Designing a minibinder for an ArnR1-like winged helix-turn-helix protein

The target is an ArnR1-like winged helix-turn-helix domain-containing protein from Sulfolobaceae.

Target sequence: MTNYNLDPKSTELEVLEYLSVKGRDRAANISRATGLNNKTVWQSLQRLTETGMVVKDEFDVYSITESGKEAVAQLKSDKKMKMRYLAAKIARHVDEIDEDEIDTLEKLEKEIRKDT

Starting binder: SILKILYEEIAQAPNSEEKRELLKEFGKELLAHFKRLREEAEEGEEEGGDFSAEELDSIRDSFSRQFEKIMARLQ

Modelled complex:
């Protein structure tokens, strides 16, 4: 399997990115930290295990593999794929957007208007 | 914040044209995801959370309007 078989829009990649930082964790902690519900996290972990990007030990702790780390690294190298990933992630967490976040969009507009 | 990472990724682009292109890619995918999530809620596949499907749609619509205003100003 190539390192590019993960859909950048998927919850699998969001879970895998979390584990790339944390190293290992239990499904309940992943759900709490990411904000994804338990069913979504469990399904994502099963698919990641099937593709060899995560392994589960006898205590139900999931760890990222070297293949999983490579998949996350490859995503970061493609800006358009990163935009698709961020779009999906932000859409899933839209309830966290407030007035302070709208200020961030205005700052982004100003940054783009800069002619450098 | 959730949009800070987006800001940082786009700000890294070397010029205004590439920044606009990245923002357009993000916006296209975001709106497609909002539509998909609305369709899932109408089919009764709603996830548990603090907000109802109607409240989430209102938040999505508000964000879409603000985003579209920004894109119009950048043209």
């Amino acid at each position: 399997m190539t390192n590019y078989n993960l859909d950048p829009k998927s919850t699998e990649l969001e879970v895998l990115e979390y584990l790339s930082v944390k190293g290992r964790d239990r499904a309940a902690n992943i759900s709490r930290a990411t904000g994804l519900n338990n069913k979504t996290v469990w399904q994502s972990l099963q698919r990641l295990t099937e593709t060899g990007m995560v392994v589960k030990d006898e205590f139900d702790v999931y760890s990222i593999t070297e293949s999983g780390k490579e998949a996350v690294a490859q995503l970061k190298s493609d800006k358009k794929m990163k935009m698709r990933y961020l779009a999906a992630k932000i859409a899933r967490h839209v309830d966290e957007i407030d007035e302070d976040e709208i200020d961030t969009l205005e700052k982004l507009e100003k940054e783009i208007r800069k002619d450098t | 914040s959730i949009l800070k990472i987006l800001y940082e990724e786009i700000a890294q682009a070397p010029n205004s044209e590439e920044k606009r292109e990245l923002l357009k890619e993000f916006g296209k995918e975001l709106l497609a995801h909002f539509k998909r999530l609305r369709e899932e809620a109408e089919e009764g596949e709603e996830e548990g959370g603090d907000f109802s499907a109607e409240e989430l749609d209102s938040i999505r619509d508000s964000f879409s309007r603000q985003f579209e205003k920004i894109m119009a100003r950048l043209q």

All structures and outcomes here are computed predictions, not experimental measurements.

1. Q: What does H33S do to the starting binder? A: It comes out ahead in the prediction and becomes the reference. In helix 2, His33 rested against the target's Lys9, Ala88 and Ala91, whereas serine only grazes Ala87, Ala88 and Ala91. Binder Leu37 and Phe63 gain target contacts, so a smaller residue may let the helices settle better.

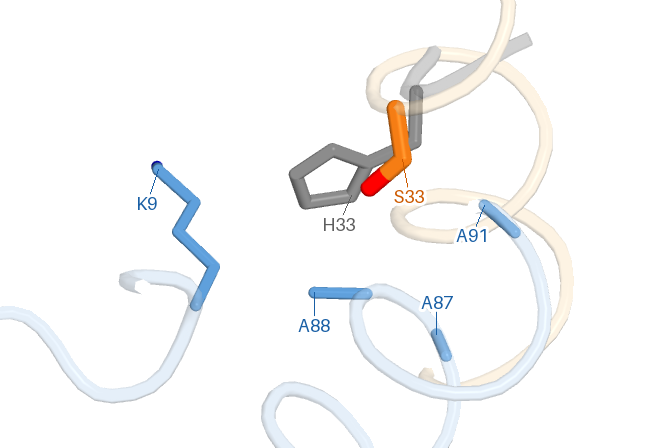
H33S beside target Lys9, Ala87, Ala88 and Ala91, with the old side chain gray, the new one orange and target residues blue. These views use one predicted model apiece and draw its polar contacts as dashes; the discussion ignores those that don't recur across predictions.

2. Q: How does F26K, in helix 2, fare? A: It is far inferior by the score. The ring lay against target Met83, Leu86, Ala87 and Ile90. Lysine only brushes Met83 and the binder shifts, probably because this nonpolar patch suits a charged group poorly.

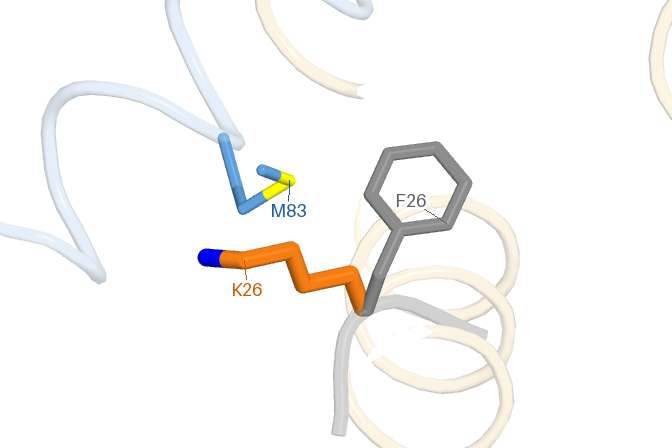
F26K near target Met83, with the old binder overlaid on the new pose.

3. Q: What happens with Y7K in helix 1? A: The prediction is about level, and the reference stays. Tyrosine touched target Thr104, Lys107 and Leu108, while lysine keeps only Thr104, suggesting that the ring is dispensable.

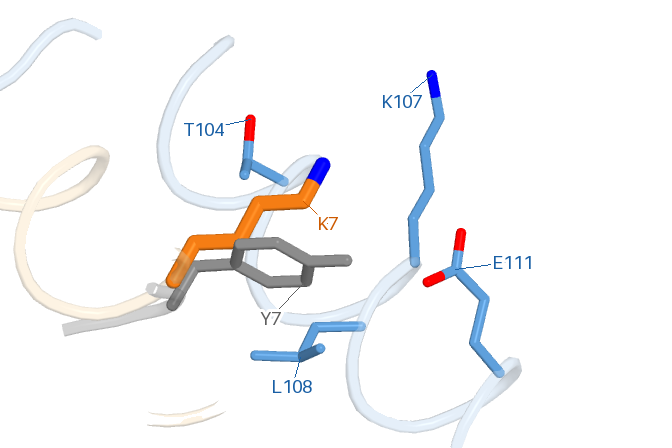
Y7K with target Thr104, Lys107, Leu108 and Glu111.

4. Q: What about S1I/K19R/L30H? A: A much weaker binder is expected. Ile1 hydrogen-bonds to target Glu101 through backbone. Arg19 trades salt bridges with target Glu111 and Asp115 for a hydrogen bond to the Glu111 backbone, and polar His30 sits against target Ala87, Ile90 and Ala91. Either of these last two replacements could be costly, but neither is isolated.

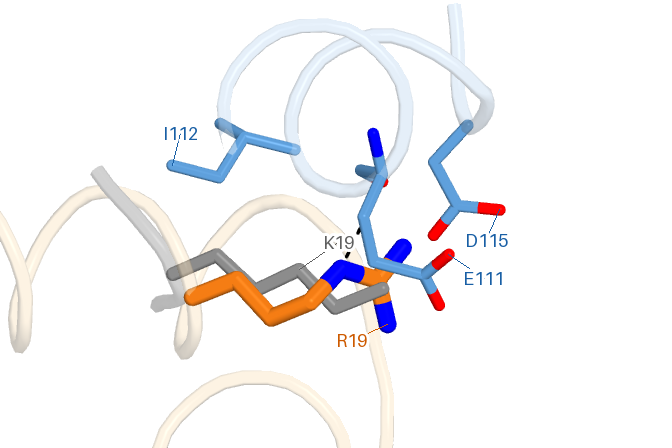
K19R with target Glu111, Ile112 and Asp115.

5. Q: How does F34I compare? A: It roughly ties with the reference and is not kept. This helix 2 position retains target Ala91 but loses Val94. Binder Leu30 and Phe63 both reach target Ile90, perhaps compensating.

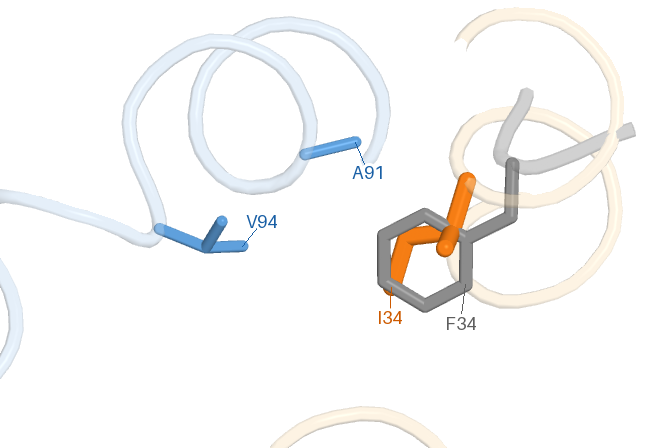
F34I with target Ala91 and Val94.

6. Q: What follows from Y7F/E25T/R60A? A: The design falls far behind in the prediction. Phe7 touches target Leu105 in place of Lys107, and Ala60 gives up faint contacts with target Ala91 and Val94. Thr25 keeps target Met83 but loses Lys80 and the salt bridge to Arg84, a plausible cost that this round cannot separate from the others.

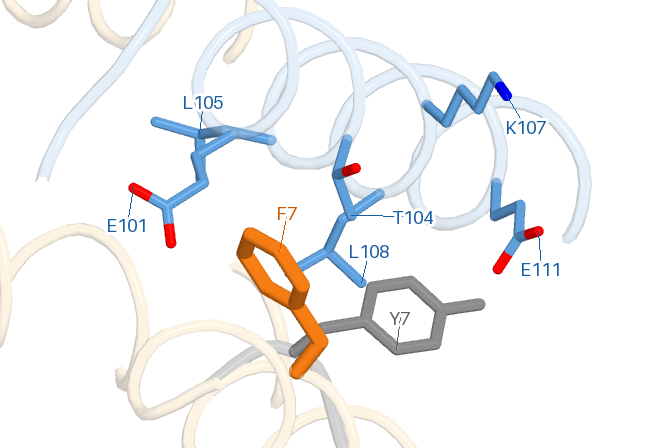
Y7F with target Thr104, Leu105, Lys107 and Leu108.

7. Q: What does the loop replacement E47R do? A: The score is essentially unchanged, so the reference stands. Glutamate grazed target Asn37, while arginine forms a salt bridge with Asp95 and a hydrogen bond to the Arg92 backbone. Such bonds from a loop may gain little over contact with water.

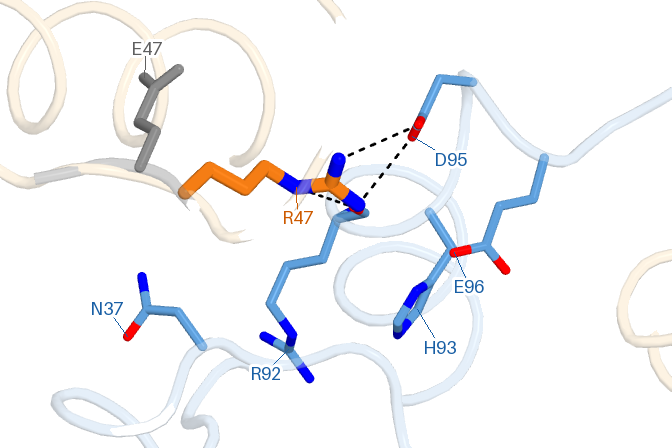
E47R with target Asn37, Arg92 and Asp95.

8. Q: And R20M, in helix 2? A: Predicted binding is about the same, and the replacement is dropped. Arginine leaned on target Ile112, whereas methionine finds no stable partner, so that contact seems to matter little.

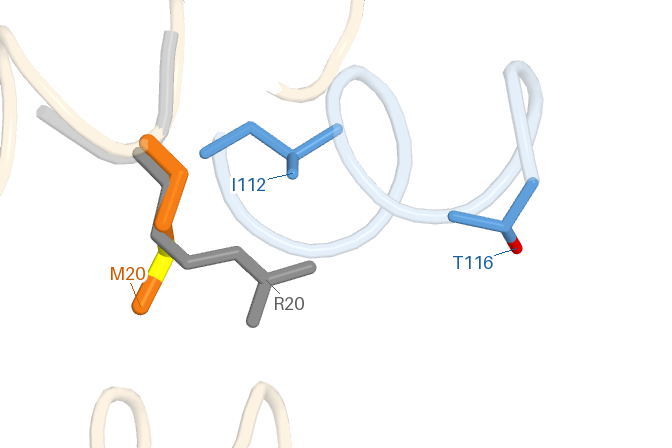
R20M with target Ile112 and Thr116.

9. Q: Where does E29G leave the design? A: It is inferior by the score. Glutamate lay against target Lys9, Arg84 and Ala87, and glycine only skims the last two. Removing an acid near two basic residues may hurt, and glycine also tends to loosen a helix.

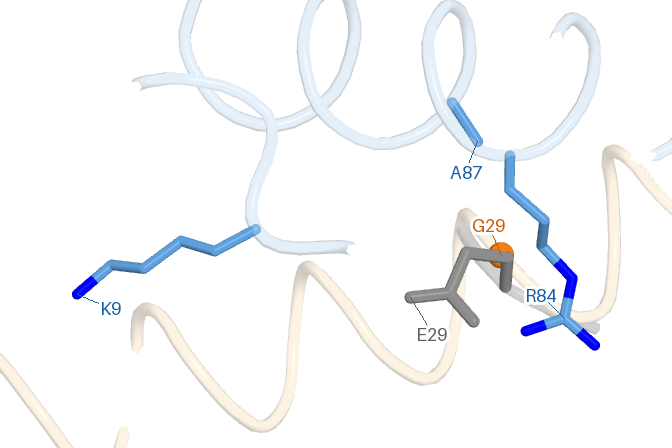
E29G with target Lys9, Arg84 and Ala87.

10. Q: What is the effect of F26V/F51K/Q66F? A: The result is expected to be a far weaker binder. Lys51 still touches target Asp95, and Phe66 adds target Glu106 to Ile102. Val26 keeps target Met83 and Ala87 but misses Leu86 and Ile90. Together with round 2, this suggests that position 26 needs a large nonpolar group, though the other replacements may contribute.

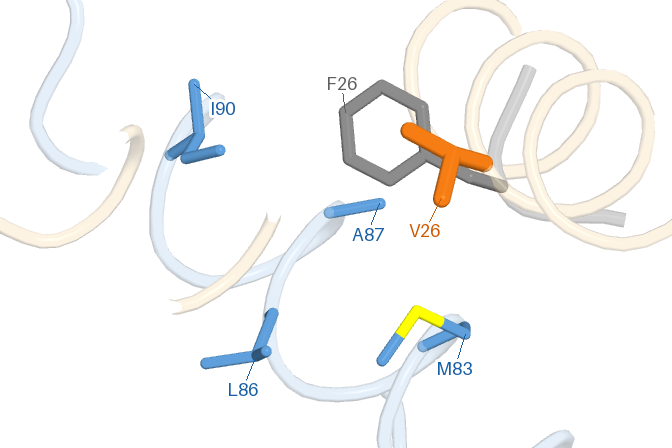
F26V with target Met83, Leu86, Ala87 and Ile90.

11. Q: What does L30D bring? A: It comes out far behind, and the prediction gives no reliable placement of the binder. In helix 2, leucine covered target Ala87 and Ala91. Aspartate would probably have to bury its charge against their methyl groups.

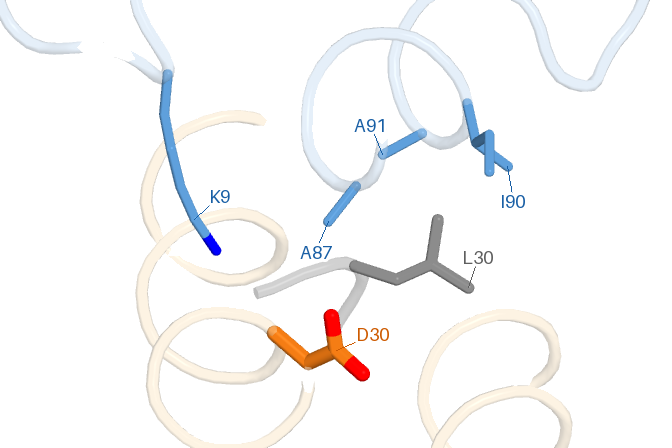
L30D with target Lys9, Ala87, Ile90 and Ala91.

12. Q: How does R36L/F63K/L74M perform? A: By the score it is greatly inferior, and the binder moves. Leu36 removes a positive charge near target Lys9 but loses contact, and Met74 swaps target Glu109 and Ile112 for Leu105. In helix 3, Lys63 leaves target Ile97 and Leu105 for Asp95 and the Arg92 backbone, keeping Val94. That lost nonpolar cover is a likely but unproven cause.

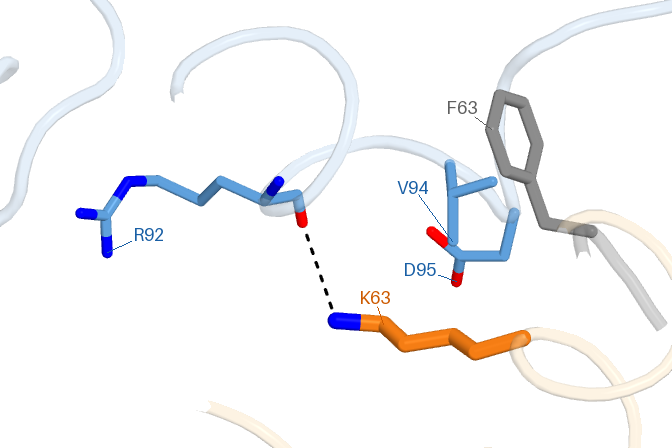
F63K with target Arg92, Val94 and Asp95, the old binder overlaid on the new pose.

13. Q: What comes of I2W/S33I/F34H? A: Much weaker binding is predicted. Trp2 adds target Leu86 to Lys89 and Ile90, Ile33 presses on target Ala87, Ala88 and Ala91, and His34 loses target Val94. Renewed bulk at 33 or polarity at 34 might be responsible, but the contacts do not settle it.

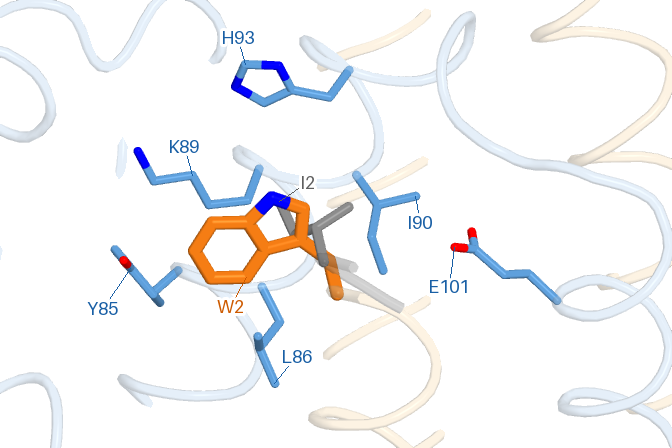
I2W with target Leu86, Lys89 and Ile90.

14. Q: And I2L/L3F/L74N? A: The design draws about even in the prediction and is set aside. Leu2 keeps target Lys89 and Ile90, Phe3 exchanges target Thr104 for Leu105, and Asn74 keeps target Glu109 but loses Ile112. The start of helix 1 appears to accept other nonpolar shapes.

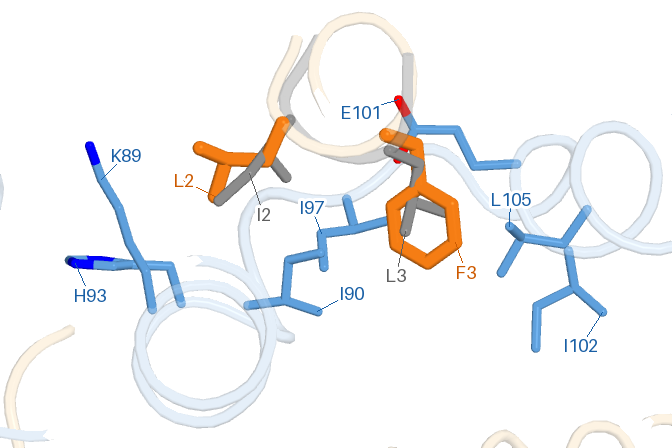
L3F and I2L with target Lys89, Ile90, Ile97, Glu101 and Leu105.

15. Q: What does L6V/Q66G/K69R do? A: It is superior by the score, and all three replacements join H33S in the reference. Val6 keeps target Leu86 but loses Met83, and Gly66 gives up target Ile102. In helix 3, Arg69 forms a salt bridge with target Glu106, where lysine had no lasting partner. That bridge may help, as may the smaller side chains, but none can be credited alone.

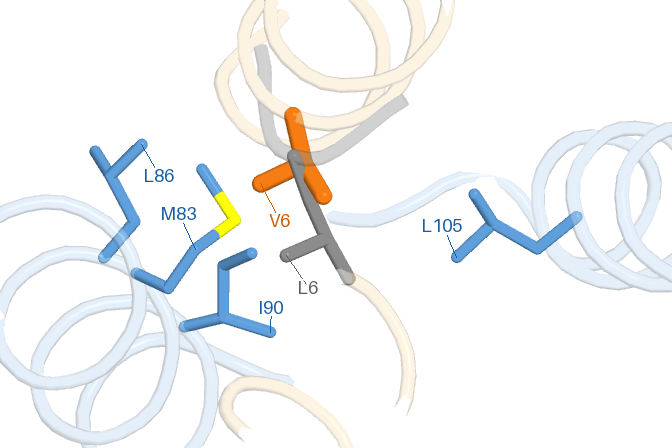
L6V with target Met83, Leu86, Ile90 and Leu105.

16. Q: How does F63I compare with this reference? A: It is expected to bind about equally well and is not adopted. Isoleucine keeps target Val94 and Ile102 while losing Ile97, so nonpolar character seems to matter more here than a ring.

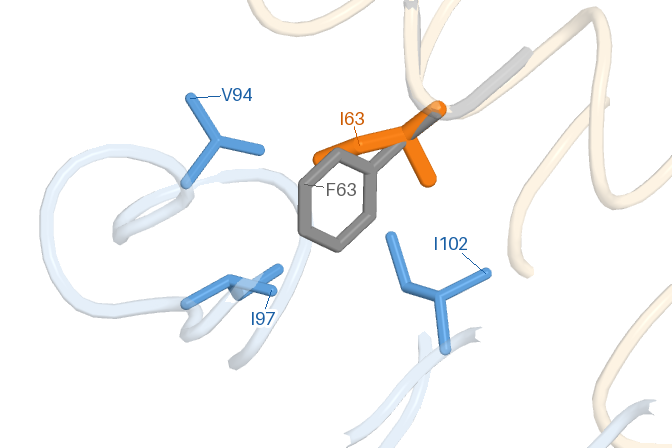
F63I with target Val94, Ile97 and Ile102.

17. Q: What happens with E29K/F34L/R73T? A: The design comes out behind in the prediction. Lys29 loses target Lys9 and places a positive charge beside Arg84. Leu34 loses target Val94, and Thr73 reduces a salt bridge with target Glu109 to a hydrogen bond. The charge changes are the likelier causes, since F34I lost Val94 without a penalty.

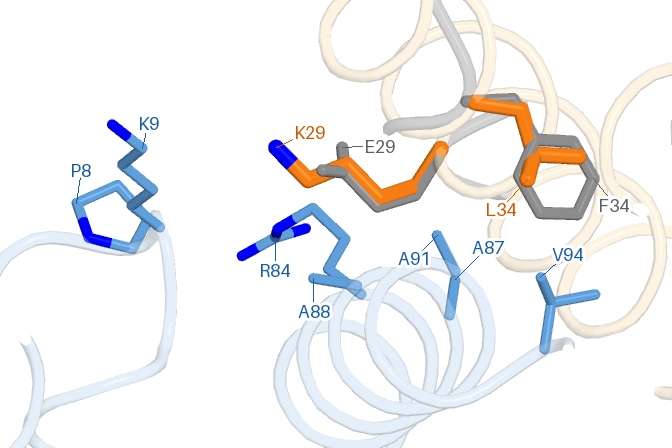
E29K and F34L with target Lys9, Arg84, Ala87, Ala91 and Val94.

18. Q: What does I59A do in helix 3? A: It is expected to be a weaker binder. Isoleucine spanned target Val94 and Asp95, while alanine reaches only Val94, probably leaving this spot underfilled.

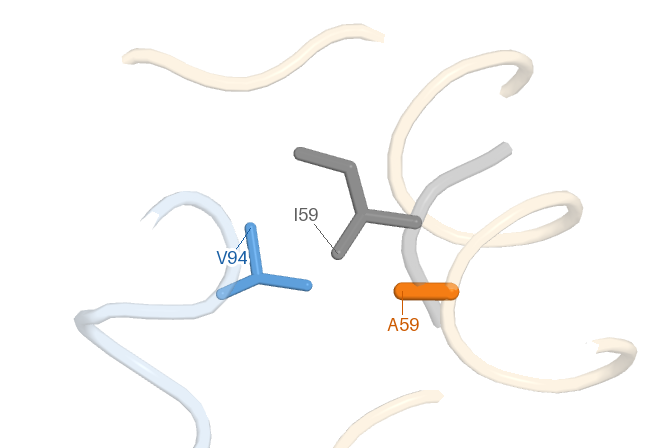
I59A with target Val94, the old binder overlaid on the new pose.

19. Q: How does L37W, in helix 2, fare? A: The score puts it below the reference. Tryptophan touches target Ala91 and Arg92, as leucine did, but binder Leu30 loses Ala91 and binder Glu29 loses target Lys9. The larger ring may nudge the helix away.

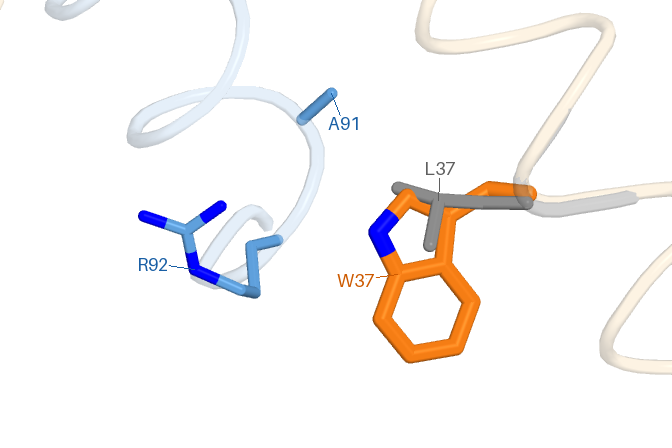
L37W with target Ala91 and Arg92.

The best design overall is that of round 15, L6V/H33S/Q66G/K69R, which is predicted to bind more strongly than the start, with a confidently modelled interface.

Final binder: SILKIVYEEIAQAPNSEEKRELLKEFGKELLASFKRLREEAEEGEEEGGDFSAEELDSIRDSFSRGFERIMARLQ

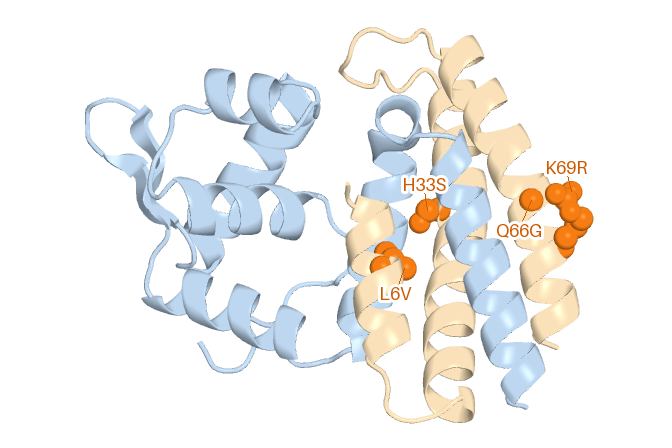
The final complex, with the target pale blue, the binder pale orange and side chains that differ from the start as orange spheres.

The predictions favor nonpolar cover along the target's helical surface from Met83 to Val94. The clearest needs are a large hydrophobic residue at binder position 26, over target Met83, Ala87 and Ile90, and a leucine-like one at 30, over Ala87 and Ala91. Binder position 59 prefers isoleucine to alanine, while 34 and 63 each accept phenylalanine or isoleucine. Facing the target's alanines, serine is favored over histidine at binder position 33, and leucine over tryptophan at 37.

Around this core, the predictions favor keeping binder Glu29 near target Lys9 and Arg84. Less certainly, since the evidence comes from combined replacements, they favor binder Glu25 opposite target Arg84, and binder Arg69 and Arg73 opposite target Glu106 and Glu109. Binder positions 7, 20 and 47 tolerate the single replacements tried. The changes to avoid are a charge at binder position 26 or 30, and probably 63, glycine at 29, less bulk at 59 and extra bulk at 37.